Student: Which surface of the target does the binder cover? The target is a MYND-type domain-containing protein from Orbiliaceae, possibly just one domain of it.

Target sequence: MNGLSTKLCANCMTASEDLKHCARCKSVNYCSRDCQKANWKHHKKVCGKVNTPPSVGSEEEFPFHHLEAGTWLHNRPEKEIFKLLIDIYRFRATDNMNLEGKTDPDDILGGATDSSVAFRRFLELAGGRVGLLPPWWTTEKVAECVDFGLDTTEWQSLRRARDKSDIIEHYGDACMPTKLRLLGEQVYGTGPGGQAGAMVLQVMKLSEARGGVHSIVGM

Starting minibinder: QEEEEDEEDEEEEEEERLAIERELKKAMEEYERAAKKGESSGSDALIDRLIHLVRQWLKKNGWLAAV

Tutor: Mostly a helical face running from target Met199 to Val217, with hydrophobic side chains in the middle and Arg210 at one edge. The binder's second helix lies along it, its first helix reaches target Asn11, Cys12 and Met13, and its tail meets target Lys164 and Arg181. All structures and effects on binding here are a prediction model's presumably reasonable guesses, not measurements.

Student: What happens with K36S/R55A/N61Q/A65F? Binder Lys36 touches target Cys12, Arg55 hydrogen-bonds to the backbone of target Ser215 and Ile216, Asn61 meets target Gln195, and Ala65 grazes target Lys164, Ile168 and Ala174.

Tutor: This candidate is far less likely to bind, by the model, and has no reliable pose. Losing Arg55's hydrogen bonds may matter, but the four replacements cannot be separated.

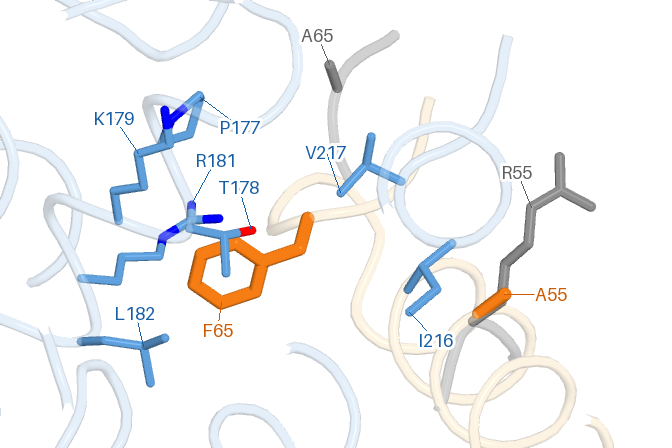
A65F and R55A on the earlier pose near target Thr178, Arg181 and Ile216, with old side chains gray, new ones orange and target residues blue. Dashes in these pictures mark polar contacts in a single prediction; the text counts only contacts that most of the models share.

Student: And E32I? Binder Glu32 rests against target Cys12 and Met13.

Tutor: It performs about equally in silico, so the starting design stays. Ile32 touches only Cys12. Binder Tyr31 loses target Asn11 and Met13 while binder Asp44 gains a salt bridge to target Arg210, changes that may offset each other.

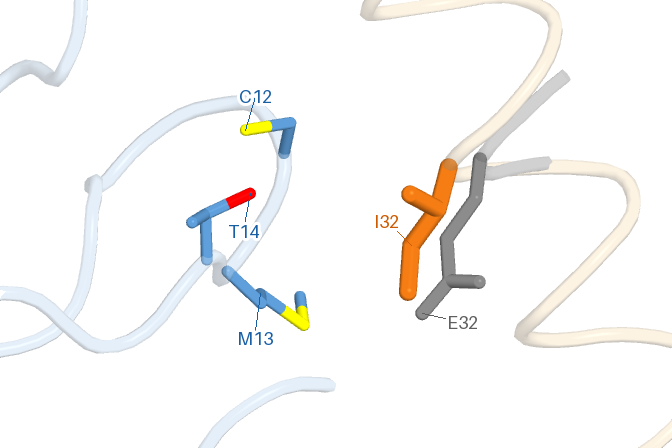
E32I beside target Cys12, Met13 and Thr14.

Student: What about I51E, where the binder's isoleucine lies against target Ser207 and Ile216?

Tutor: The modelled interaction gets much stronger, making this the current lead. Glu51 keeps both contacts, hydrogen-bonds to Ser207 and forms a salt bridge with target Arg210. Binder Asp44 also engages Arg210, although binder Tyr31 loses contacts. Glutamate probably suits this border because its carbon stem packs while its charged tip reaches polar partners.

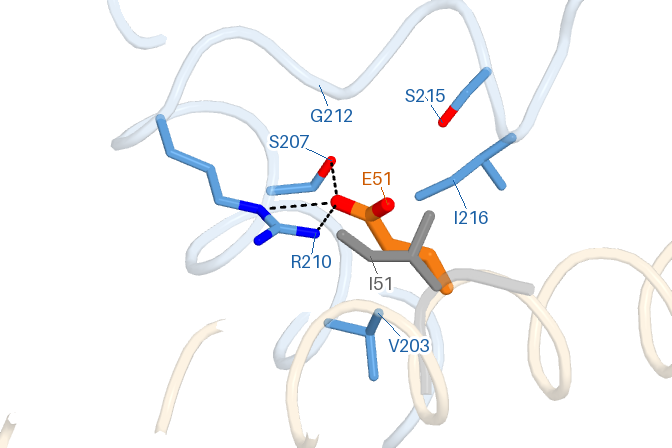
I51E with target Ser207, Arg210 and Ile216.

Student: Binder Leu50 sits on target Val203. How does L50F fare?

Tutor: It is far inferior to the current lead by the score, with no dependable placement. A rigid aromatic ring may be too bulky where the helices meet.

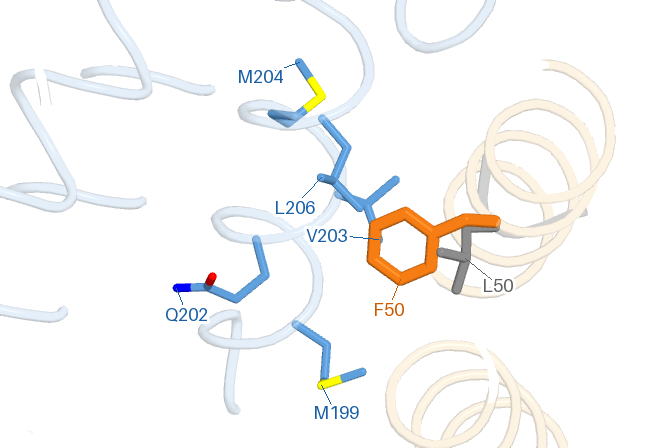
L50F on the earlier pose, near target Val203 and Leu206.

Student: Take D44E/L50Y/E51D/N61D. Binder Asp44 and Glu51 pair with target Arg210, Leu50 touches target Val203, and Asn61 touches target Gln195.

Tutor: It badly underperforms in silico, and the model cannot place it with confidence. Tyr50 may crowd the interface as phenylalanine seems to, and the shorter Asp51 may miss its partners, but neither is isolated.

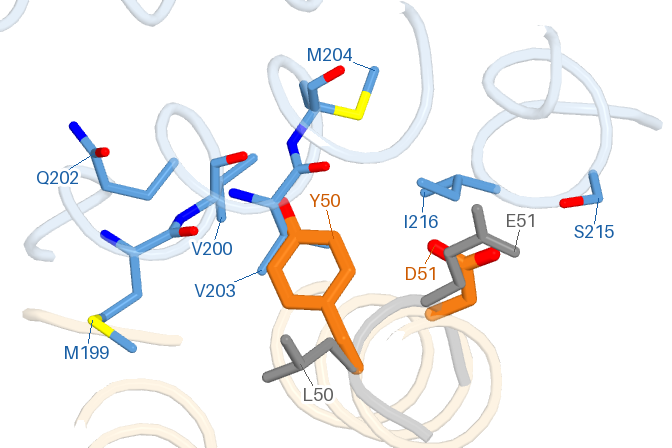
E51D and L50Y on the earlier pose, near target Val203, Ser215 and Ile216.

Student: Does A65R change anything? Binder Ala65 only brushes target Lys164.

Tutor: The modelled interaction is essentially unchanged, and the current lead stays. Arg65 hydrogen-bonds to Lys164 through its backbone, which needs no particular side chain.

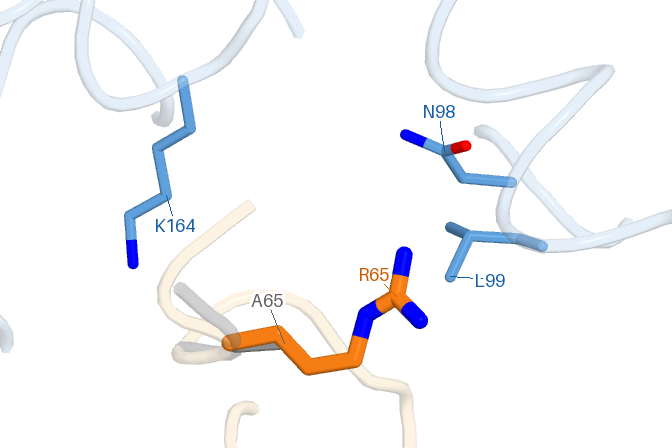
A65R near target Asn98, Leu99 and Lys164.

Student: Consider D44W/L50I/W57M/A66Y. Binder Asp44 holds target Arg210, Leu50 meets target Val203, Trp57 covers target Gln195 and Val200, and Ala66 has no stable partner.

Tutor: This one is less likely to bind, by the model, and adopts a different pose. Tyr66 nestles among target Arg181, Leu182, Pro192 and Val200 and hydrogen-bonds to target Glu185. However, Trp44 and Met57 find no lasting contact, and Ile50 moves to target Leu206. The tail's gains apparently cannot repay the losses along the helix.

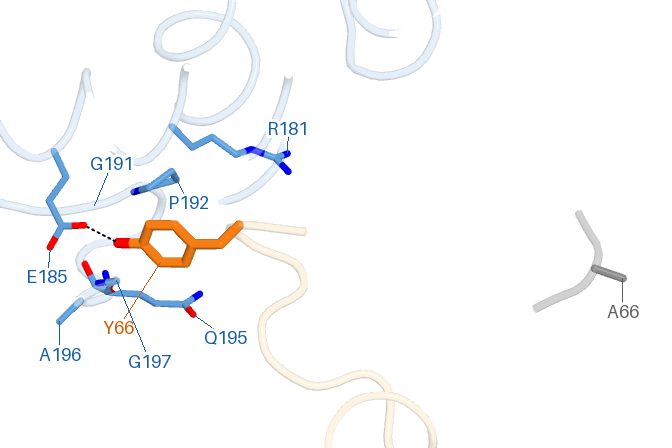
A66Y near target Arg181, Glu185 and Pro192, with the old binder laid onto the new pose.

Student: How about E32R/I47L/D48N/L58F? In the current lead, binder Glu32 has no steady partner, Ile47 touches target Arg210, Asp48 forms a salt bridge with it, and Leu58 touches target Val200.

Tutor: It is superior by the score and becomes the current lead, retaining Glu51. Phe58 reaches target Thr178, Val200, Met204, Ile216 and Val217, plausibly filling a hydrophobic hollow better than leucine. Arg32 lies on target Cys12 and Met13, Leu47 adds target Leu206, and Asn48 hydrogen-bonds to Arg210, which binder Asp44 releases. The gain belongs to the four together.

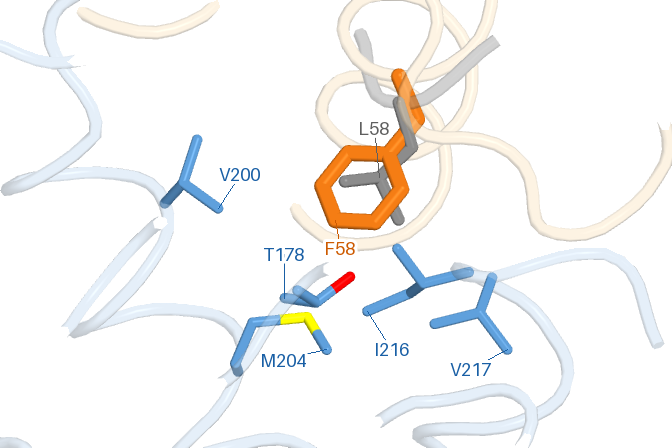
L58F among target Thr178, Val200, Met204, Ile216 and Val217, with the old binder laid onto the new pose.

Student: What comes of Q1N/K36R/W63Y/A65D? Binder Gln1 is free and Lys36 touches target Cys12. Trp63 lies against target Thr178, Arg181, Leu182 and Pro192 and hydrogen-bonds to target Gln195. Ala65 now contacts target Ala174, Val217 and Met219.

Tutor: The modelled interaction gets much weaker, leaving no trustworthy pose. Tyrosine may cover less than tryptophan, and Asp65 brings charge to nonpolar neighbours, though either explanation is tentative.

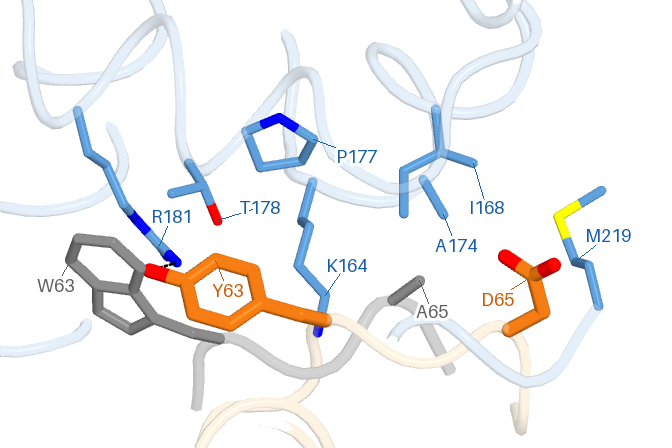
W63Y and A65D near target Ala174, Thr178, Arg181 and Met219.

Student: Binder Lys25 leans on target Met199. What does K25E do?

Tutor: It is level with the current lead by the score and is not kept. Glu25 still touches Met199, suggesting that the sign of the charge matters little.

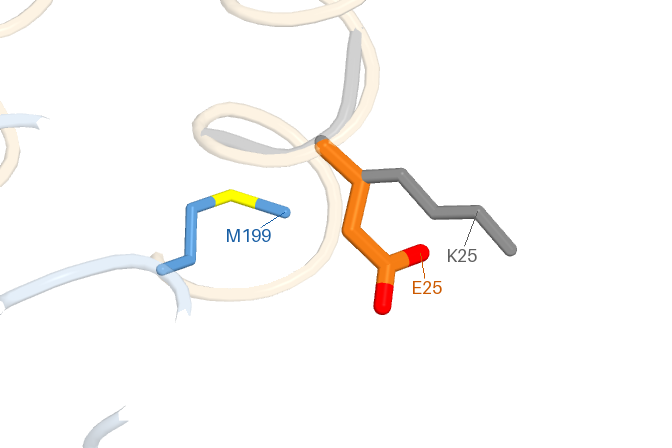
K25E beside target Met199.

Student: And K25L, replacing the same lysine against Met199?

Tutor: That underperforms by a wide margin in silico. Leu25 keeps the contact, while binder Arg55 loses its hydrogen bond to target Ile216. This exposed position may prefer a polar tip, but the contacts hardly explain so large a drop.

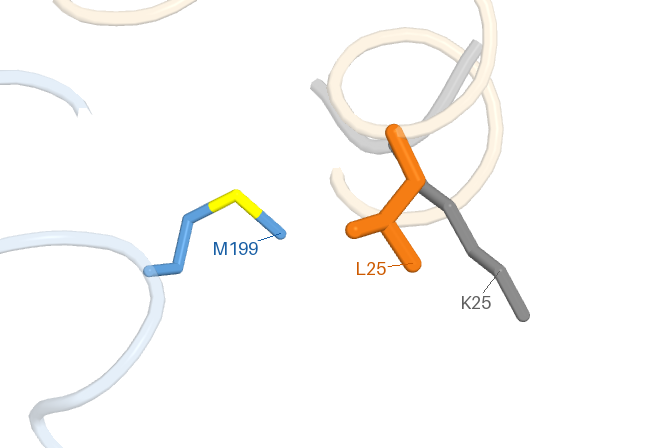
K25L beside target Met199.

Student: What about M28E? Binder Met28 bridges target Met13 and Met199.

Tutor: By the model, it is much less likely to bind, and no convincing pose emerges. Placing a carboxylate between two methionines probably costs it water without supplying a partner.

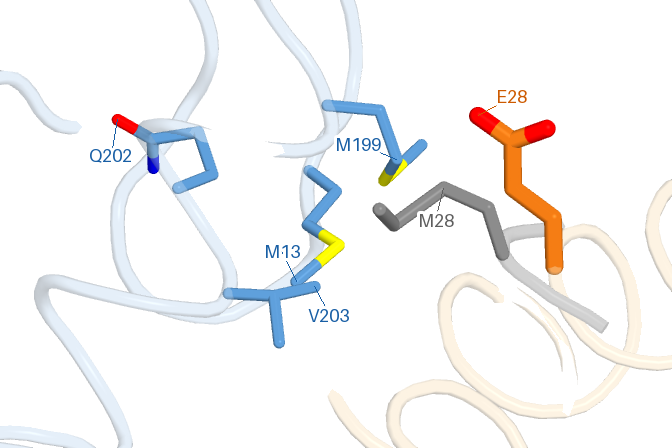
M28E near target Met13 and Met199.

Student: Binder Glu2 makes no lasting target contact. How does E2Q do?

Tutor: It makes no real difference in silico, so the current lead stands. Gln2 also stays clear of the target.

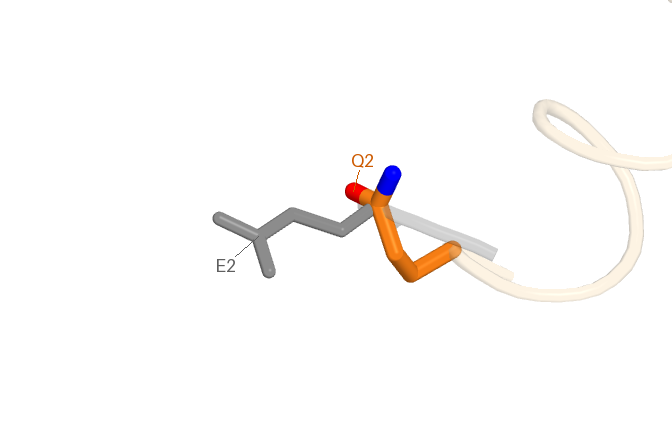
E2Q, with no target residue close enough to draw.

Student: And M28I, again changing the methionine between target Met13 and Met199?

Tutor: It is markedly inferior by the score. Ile28 touches both, and binder Tyr31 and Trp63 regain hydrogen bonds, but binder Leu24 loses Met199, Arg32 loses Met13, and Asn48 loses its bond to target Arg210. A shorter, branched side chain may seat the helix differently, so hydrophobicity alone seems insufficient.

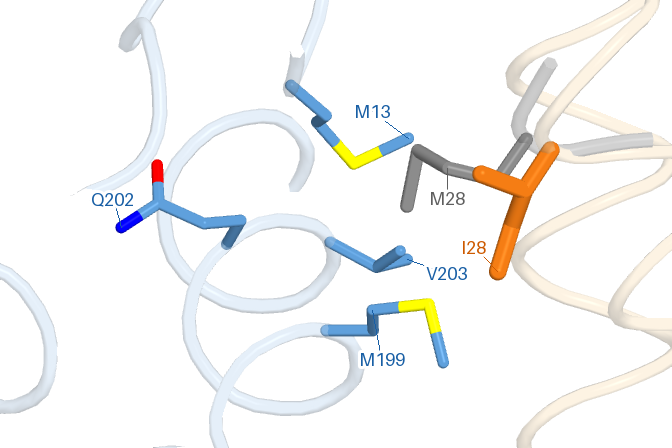
M28I near target Met13 and Met199.

Student: Take R32H/L47V/N61T/A65Q. Binder Arg32 touches target Cys12 and Met13, Leu47 touches target Leu206 and Arg210, and Asn61 hydrogen-bonds to target Gln195. Ala65 meets target Ala174 and Met219 and pairs backbones with target Val217.

Tutor: The modelled interaction weakens sharply. His32 trades Met13 for a hydrogen bond to target Thr14, and Val47 keeps its neighbours. Thr61 and binder Trp63 make no hydrogen bond to Gln195, and Gln65 loses alanine's contacts. A loosened tail is one plausible cause.

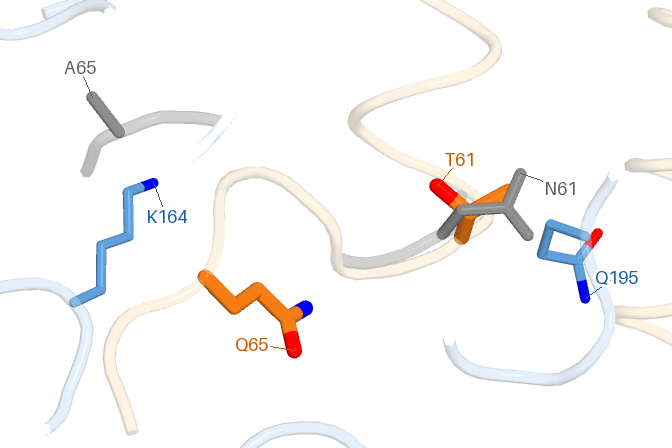
A65Q and N61T near target Lys164 and Gln195, with the old binder laid onto the new pose.

Student: What of M28K/K36I/E51I/L64E? Binder Met28 spans the two target methionines, Lys36 touches target Cys12, Glu51 bonds to target Ser207 and Arg210, and Leu64's backbone bonds to target Lys164.

Tutor: It underperforms the current lead in silico. Ile51 gives up both polar bonds, consistent with glutamate's earlier advantage. Lys28 keeps Met13 and hydrogen-bonds to target Gln202 and the Met199 backbone, so a long, flexible chain may partly substitute for methionine. Ile36 and Glu64 preserve the old contacts.

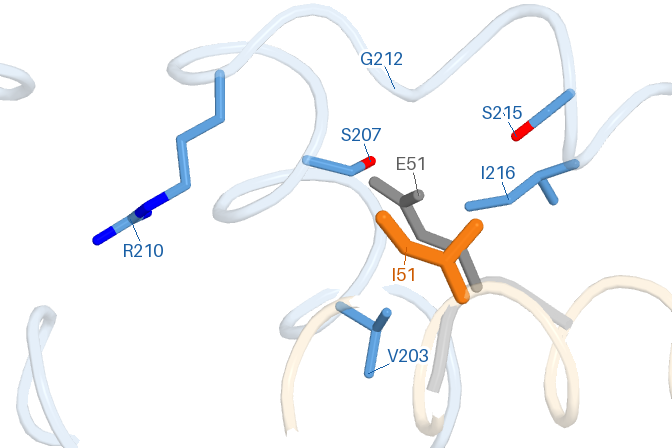
E51I with target Ser207, Arg210 and Ile216.

Student: Binder Leu24 also rests on target Met199. What happens with L24V?

Tutor: This candidate is far less likely to bind, by the model, and its placement is uncertain. Valine may be too short to reach Met199, and it also favors helices less than leucine does.

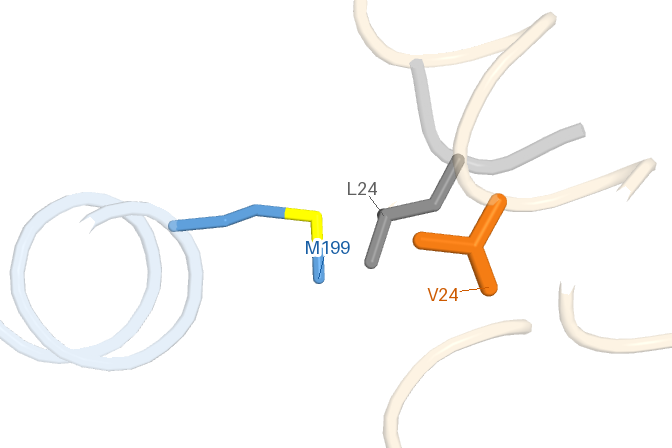
L24V beside target Met199.

Student: Which design comes out best overall?

Tutor: The one carrying E32R/I47L/D48N/I51E/L58F. It is far superior to the start by the score, with a confidently predicted interface.

Final sequence: QEEEEDEEDEEEEEEERLAIERELKKAMEEYRRAAKKGESSGSDALLNRLEHLVRQWFKKNGWLAAV

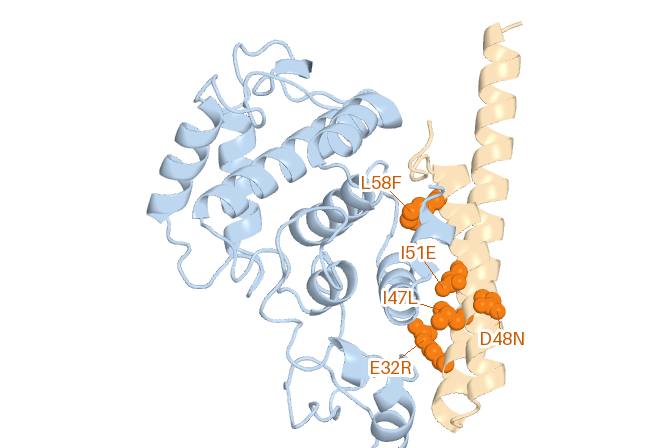
The final complex, with the target pale blue, the binder pale orange and side chains that differ from the start as orange spheres.

Student: So what does this target want from a binder?

Tutor: The predictions favor a hydrophobic centre with polar partners at its edges. The clearest gain comes from binder Glu51 reaching target Ser207 and Arg210. Binder Leu24 and Met28 suit target Met199, and Leu50 suits target Val203. Less directly supported are binder Phe58 in the hollow by target Met204, Arg55 on the target backbone, Trp57 and Asn61 at target Gln195, and Trp63 by target Arg181. On the binder, the predictions argue against aromatic bulk at 50, valine at 24, glutamate or isoleucine at 28, and leucine at 25, where either lysine or glutamate serves.